# Mutating a minibinder against DinB

The target is the damage-inducible protein DinB from Flavobacteriaceae.

Target sequence: MMLTNTILEEFIEEMDTTIRIFEALTDEMFDFSPHKKSKTVEELANHMVLIPSWVVAILGSPILDWAQYTPPAPITNVKDLINTYKENIASAIKSFNYIVDKDLTIEWTMKNGDFTFFTVPKYVAIKKLIINHTIHHRAQMGVNLRLNDIDLPASYVSSADENLFS

Starting binder sequence: MSLEEMSPEDLLKKFDEAIERGAPVEKVMAIFEALLRRSDAGEVLHRDMMDVINKALAFLRANKENDPNYPENFEIVAKAYFANYFDN

Predicted structure:
């Protein structure tokens, strides 16, 4: 349970940090995009909300096939984003109760129909696709907040607007 | 007028029309690839390109039995999905 508990603790910490970023958003930001090729705030937030929901698919099955995946309807306000994110996190945490360390070494495949994106151990999928992926997009959202003159909560130590250790 | 000479807005409209009328897969893919090139050049909004990608995936799946090039066509669109949805 050492590997499982360590990953679960990191997951919870990073999801809690990300909730604080969502709490800084406003509905008025939803159409903002820093560039044509970039997600809007609405698209990015909806993408980030889904990431913890993929934990159930990683831990509960050897495969996630996007050809069989139906995304939920886009969420159009901050309040509903936060509520759905918290629900997805709660479901992810619950799914960790059904596994032991050995399960996390089992290979997991992400594909779309006949096209395989990758196959890696489940712990690598949780670390990269869930935890690191959330951190990556949280940084993108931080830039969107700054570009909209909104104070940025600290993630680990401090931001220009907040010091977690002061 | 060739697909390369059309504006991004006209290409988006042409794609939607092709999907709605059930055009041949070959034609849908030609328009998709033209849009993908324009998106790579920064001429198409991310949300519009994701809409195109999702519609193309659904169209290819619905027409799988009538598409002799399904594996190749699906790979093109699936790679575009992977490049644009996850890290972008």
């Amino acid at each position: 349970m050492m590997l499982t508990n360590t990953i679960l603790e990191e997951f919870i910490e990073e999801m809690d940090t990300t909730i604080r970023i969502f709490e800084a958003l406003t509905d008025e930001m939803f159409d903002f995009s820093p560039h044509k090729k970039s997600k809007t705030v609405e698209e990015l937030a909806n993408h980030m909300v889904l990431i913890p929901s993929w934990v159930v698919a990683i831990l509960g099955s050897p495969i996630l096939d996007w050809a069989q995946y139906t995304p939920p309807a886009p969420i159009t306000n901050v309040k509903d984003l936060i509520n759905t994110y918290k629900e997805n996190i709660a479901s992810a945490i619950k799914s960790f109760n059904y596994i032991v360390d050995k399960d996390l070494t089992i290979e997991w495949t992400m594909k779309n129909g006949d096209f395989t994106f990758f196959t890696v151990p489940k712990y690598v999928a949780i670390k990269k696709l869930i935890i690191n992926h959330t951190i990556h997009h949280r940084a993108q959202m931080g830039v969107n907040l700054r570009l909209n003159d909104i104070d940025l909560p600290a993630s680990y130590v401090s931001s220009a607007d907040e010091n977690l250790f002061s | 007028m060739s697909l390369e000479e059309m504006s991004p807005e006209d290409l988006l409209k042409k794609f939607d029309e092709a999907i709605e009328r059930g055009a041949p897969v070959e034609k849908v893919m030609a328009i998709f690839e033209a849009l993908l090139r324009r998106s790579d050049a920064g001429e198409v909004l991310h949300r519009d390109m994701m809409d195109v990608i999702n519609k193309a995936l659904a169209f290819l799946r619905a027409n799988k039995e009538n598409d002799p090039n399904y594996p190749e066509n699906f790979e093109i669109v699936a790679k575009a999905y992977f490049a644009n949805y996850f890290d972008n």

Every structure and outcome here is a computed prediction, and none is a measurement.

## Variant 1

Q: In the starting binder, loop residue V44 grazes target K36, and F74 in helix 4 rests on target N112. What do V44E and F74N do together?

A: Computed binding goes down sharply, so the starting binder remains the working design. The variant cannot be placed reliably on the target. Losing the ring at 74 may remove important packing, but the new charge at 44 could also contribute.

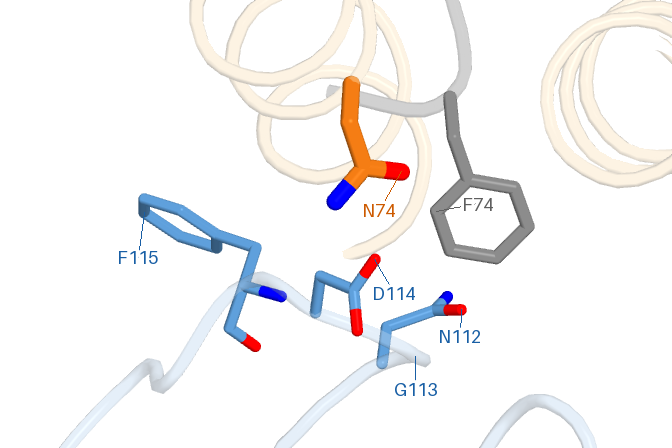
F74N beside target N112, G113, D114 and F115, with the old side chain gray, the new one orange and target residues blue. Dashes in these pictures mark polar contacts in a single prediction; only those that persist from model to model count as bonds in the text.

## Variant 2

Q: Binder L57 in helix 3 brushes target N112, while terminal N88 hydrogen-bonds to target K37 and K39. How do L57F and N88H fare?

A: The pair ranks far lower and is dropped. F57 packs against target N112, and H88 lies against K37 without either hydrogen bond. Those bonds may anchor the binder's tail, though neither mutation is tested alone.

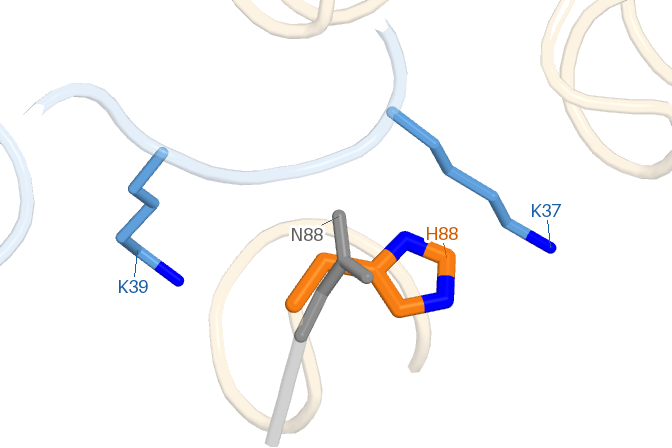
N88H near target K37 and K39.

## Variant 3

Q: Binder Y81 in helix 4 makes only light contact with target W66. What happens with Y81I?

A: The mutation is predicted to be harmful, and Y81 stays. Isoleucine just reaches target N112, and binder H46 loses contact with target K37. A short, branched side chain probably suits the space beside target W66 less well than a flat ring.

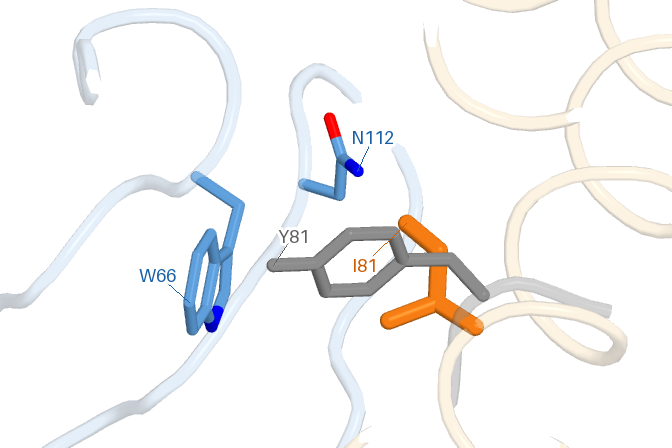
Y81I with target W66 and N112.

## Variant 4

Q: Binder F82 in helix 4 sits against target F117 and F118. What comes of adding a hydroxyl with F82Y?

A: Computed binding goes up, and this becomes the working design. Y82 keeps target F117 but not F118, while binder Y85 gains target W66 and binder H46 loses target K37. The helix may settle differently, but the contacts do not clearly explain the gain.

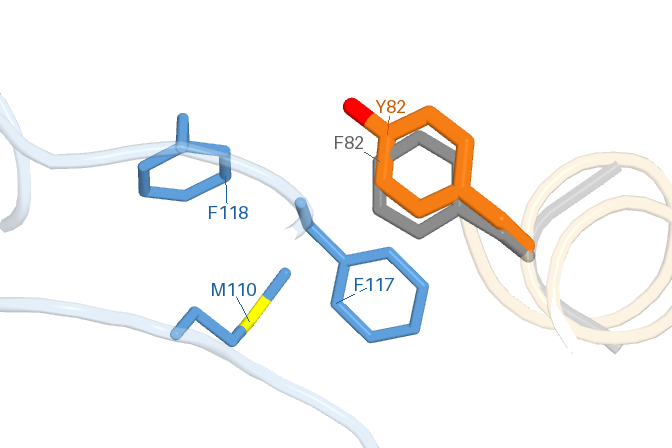
F82Y among target M110, F117 and F118.

## Variant 5

Q: Binder H46 in helix 3 lies along the target's K36–K39 loop and hydrogen-bonds to E43. Binder L57 skims target N112, and A78 in helix 4 meets target F115. What follows from H46R, L57A and A78I?

A: The set is predicted to be very damaging and is discarded. No dependable bound arrangement emerges. Isoleucine might crowd target F115, or arginine might repel the loop's lysines, but the causes cannot be separated.

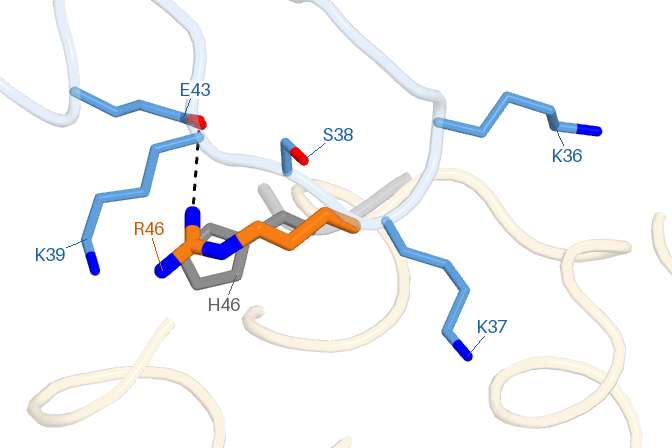
H46R beside target K36, K37, S38, K39 and E43.

## Variant 6

Q: Binder Y82 leans on target F117, and binder N88 bonds to target K37 and K39. Where do Y82V and N88S rank?

A: They rank far lower, and neither is kept. V82 still touches target F117, but S88 has no lasting contact. Serine may be too short to replace asparagine's bonding, and valine offers less packing surface than a ring.

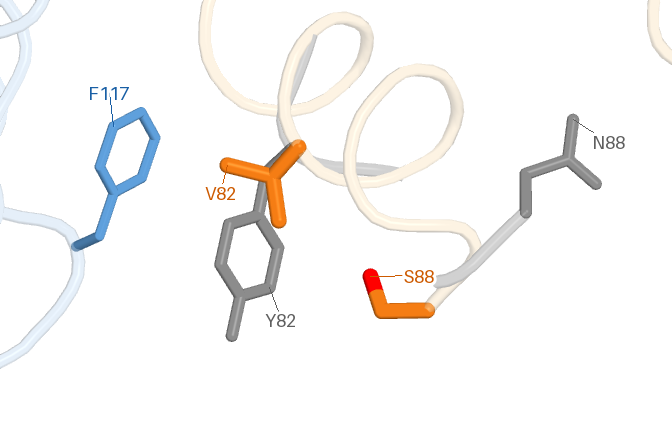
N88S and Y82V with target F117, the old binder overlaid on the new pose.

## Variant 7

Q: Binder H46 contacts the target's K36–K39 loop and E43. In helix 4, Y81 lightly touches target W66, N112 and F117, and N84 grazes target K39. What is the effect of H46Y, Y81F and N84Y?

A: Together they are predicted to be helpful, and all three enter the working design. Y46 keeps the backbone hydrogen bond with target K36, though the bond to E43 goes. F81 packs against target W66 and F117, Y84 against K37, and binder Y82 gains target M110 and F118. Broader aromatic packing is a plausible reason, with no single mutation owed the credit.

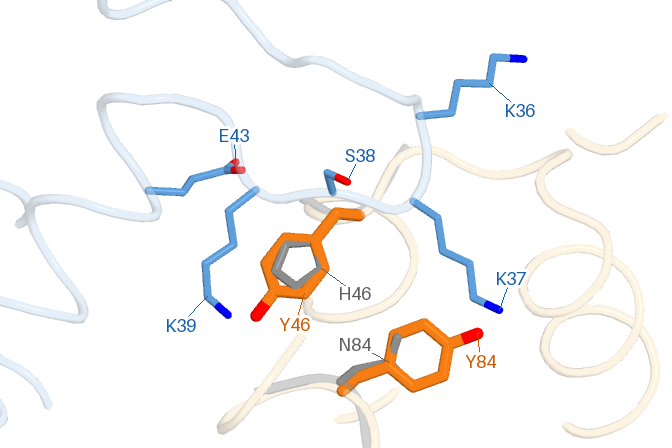
H46Y and N84Y with target K36, K37, S38, K39 and E43.

## Variant 8

Q: Binder R47 in helix 3 forms a salt bridge with target E43. How does R47K compare?

A: Lysine is predicted to be tolerated, with no gain, so R47 stays. K47 only brushes target E43, which binder Y46 now contacts. The salt bridge seems to contribute little.

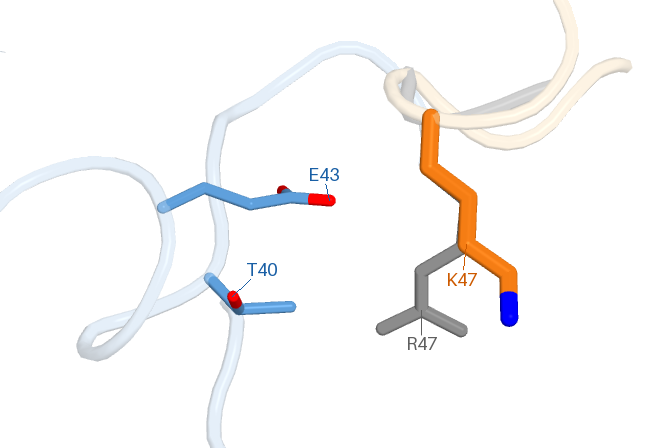
R47K near target T40 and E43.

## Variant 9

Q: Binder Y84 lies against target K37. What does Y84Q do?

A: Computed binding holds about level, and Y84 is retained. Glutamine makes just a glancing contact with target K39. The ring at 84 therefore looks dispensable, suggesting that variant 7 owes more to its other mutations.

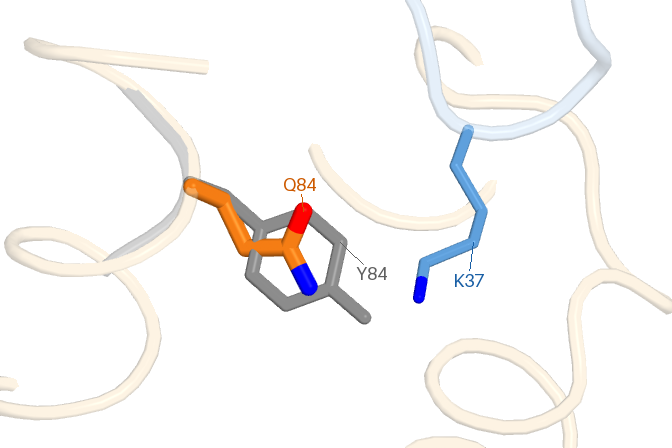
Y84Q beside target K37.

## Variant 10

Q: Binder F81 touches target W66 and F117. Further along helix 4, F86 nestles among target W54, W66, M110, L129 and H133, and the backbone of D87 bonds to target H136 and Q140. How do F81E, F86H and D87Y fare?

A: This variant ranks lower and is set aside. E81 trades aromatic packing for a hydrogen bond to target N112. H86 stays in the pocket but loses target L129, and Y87 meets target H136 without either backbone bond. Polar groups at 81 and 86 probably suit these hydrophobic surfaces poorly, though the lost bonds may also matter.

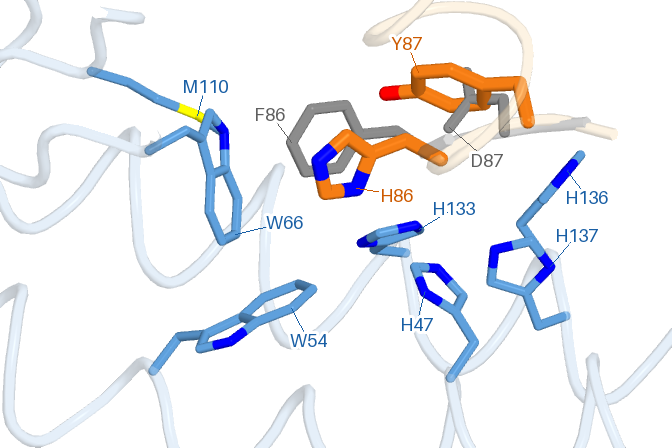
F86H and D87Y with target H47, W54, W66, M110, H133, H136 and H137.

## Variant 11

Q: Binder F74 covers target N112, G113 and F115, F81 spans target W66 and F117, and F86 occupies the pocket by target W54. What happens with F74K, F81M and F86V?

A: Computed binding drops steeply, and the working design stands. Of those packing partners on the target, K74 retains only N112, while M81 and V86 retain only W66. The backbone of V86 still bonds to target H133 and H137, so the lost ring surfaces are the likelier cause.

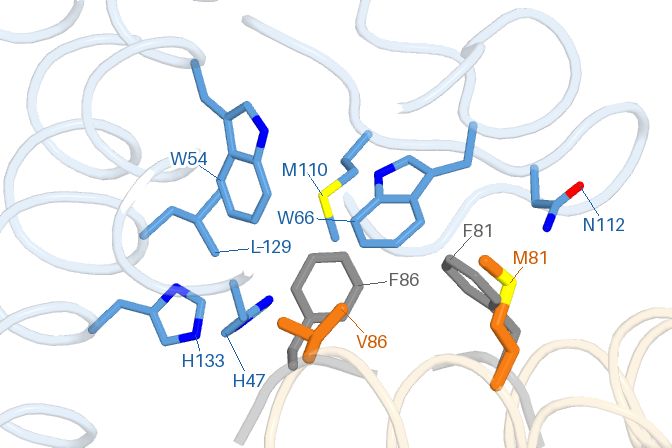
F86V and F81M with target H47, W54, W66, M110, N112, L129 and H133.

## Variant 12

Q: Binder Y46 pairs its backbone with that of target K36 and rests on S38 and K39. What results from Y46L?

A: Leucine is predicted to be harmful, so Y46 stays. L46 keeps these contacts and adds target K37, but binder Y84 and N88 lose their hold on that lysine. Leucine may disturb the way the binder's tail meets the target loop.

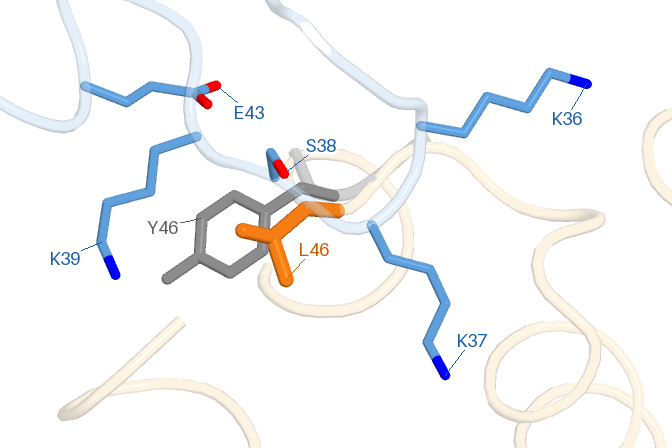
Y46L alongside target K36, K37, S38, K39 and E43.

## Variant 13

Q: Binder F74 lies on target N112, G113 and F115, and binder F81 on target W66 and F117. Where do F74Y and F81W rank?

A: They rank higher, and both join the working design. Y74 hydrogen-bonds to the backbone and side chain of target N112 and also reaches D114, while W81 keeps the same partners as F81. The added hydroxyl plausibly suits this polar turn, although the mutations arrive together.

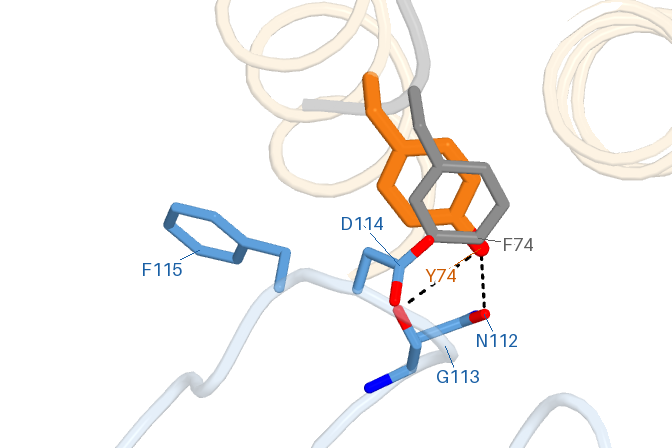
F74Y with target N112, G113, D114 and F115.

## Variant 14

Q: Binder loop residue L45 touches target K36, and binder W81 bridges target W66 and F117. What do L45T and W81Y change?

A: The pair is predicted to be harmless but brings no advantage and is not adopted. T45 still meets target K36, and Y81 keeps W66 while losing F117. Position 81 seems to accept different aromatic rings.

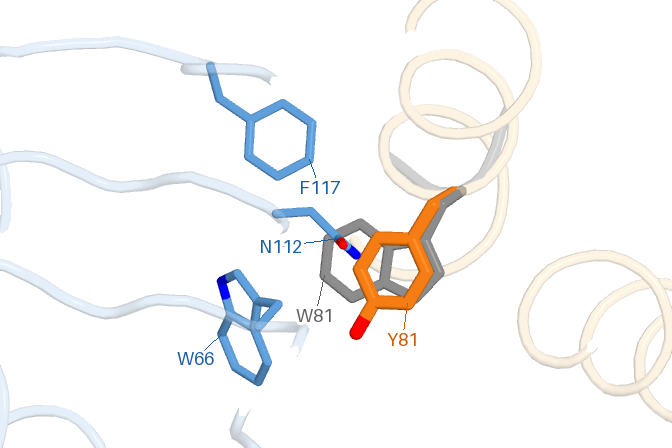
W81Y near target W66, N112 and F117.

## Variant 15

Q: Binder L45 rests against the positively charged target K36. How does L45D fare?

A: The ranking hardly moves, and L45 remains. Aspartate contacts target K36 without forming a salt bridge, perhaps because water competes for both charges.

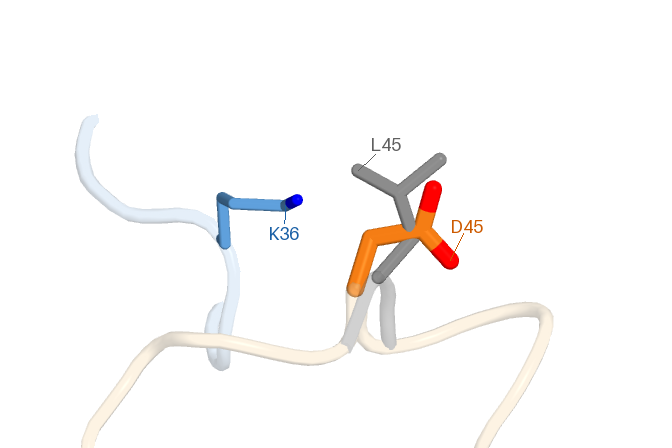
L45D beside target K36.

## Variant 16

Q: Binder Y85 in helix 4 packs against target H47, W54 and W66, and its backbone bonds to K39. What comes of Y85W?

A: Computed binding is about the same, so Y85 stays. Tryptophan preserves these contacts and adds a backbone bond to target H47, while binder A78 loses target F117. The site apparently has room for either ring.

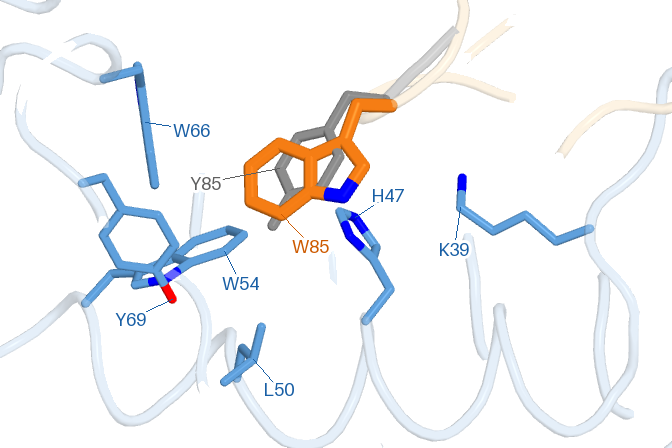
Y85W among target K39, H47, L50, W54, W66 and Y69.

## Variant 17

Q: In the current working design, binder R47 only grazes target E43. What is the effect of R47A?

A: Alanine is predicted to be tolerated, without benefit, and is not carried forward. It too makes faint contact with target E43. As with R47K, the result suggests that this side chain matters little.

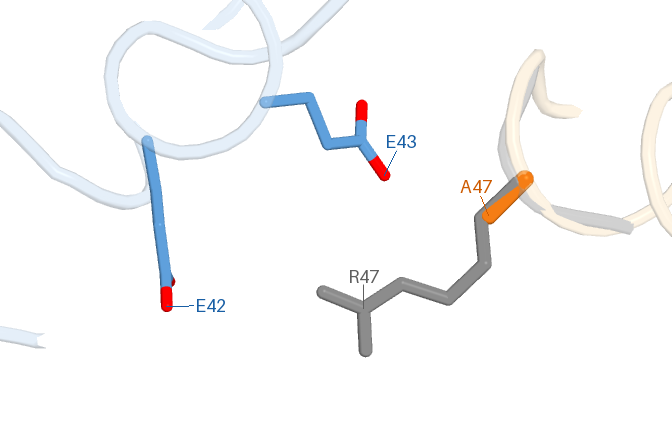
R47A near target E42 and E43.

## Variant 18

Q: Binder L45 still lies against target K36. What happens with L45E, whose acid group reaches further than aspartate's?

A: It ranks about level, leaving the working design unchanged. E45 touches target K36 with no salt bridge, and binder F86 loses target L129. The contact at 45 appears indifferent to the side chains tried.

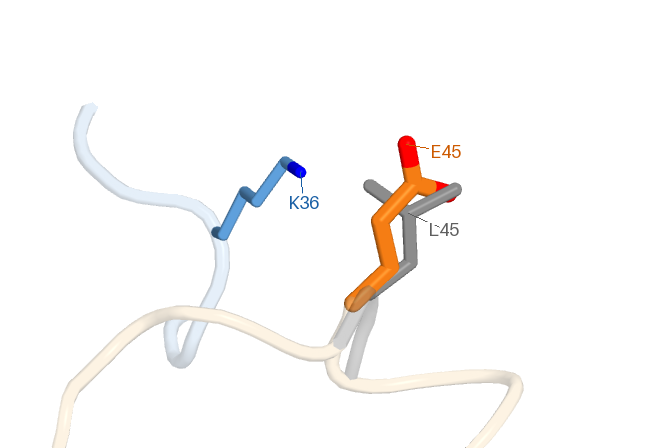
L45E next to target K36.

## The final design and what the target wants

Variant 13 is the best overall and ranks far higher than the start. It carries H46Y, F74Y, Y81W, F82Y and N84Y.

Final binder sequence: MSLEEMSPEDLLKKFDEAIERGAPVEKVMAIFEALLRRSDAGEVLYRDMMDVINKALAFLRANKENDPNYPENYEIVAKAWYAYYFDN

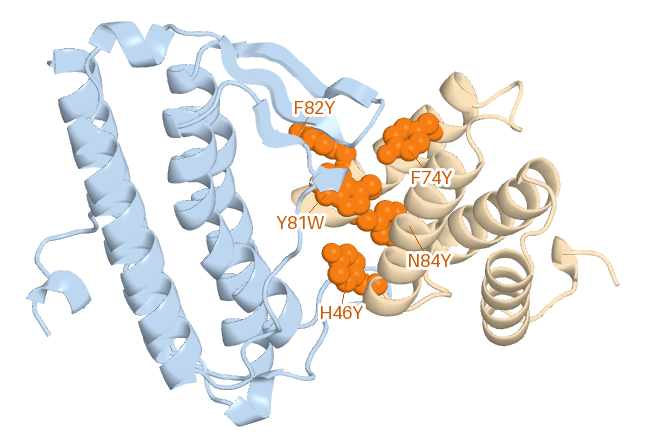
The whole final complex, with the target pale blue, the binder pale orange and side chains that differ from the start as orange spheres.

The predictions favor an aromatic face on binder helix 4. F86 fills the pocket lined by target W54, W66, M110, L129 and H133, with tyrosine or tryptophan beside it at 85. They also favor a ring at 81 against target W66, tyrosine at 82 against target F117, and tyrosine at 74 bonding to target N112.

Along the target's K36–K39 loop, they favor tyrosine over leucine at binder position 46, and a hydrogen-bonding asparagine at 88. The evidence for 74, 86 and 88 comes only from combined mutations. Binder positions 45, 47 and 84 tolerate the replacements tried, and an acid at 45 adds no predicted binding. The main things to avoid are aliphatic or strongly polar replacements for the rings at 46, 74, 81, 82 and 86, and the loss of N88.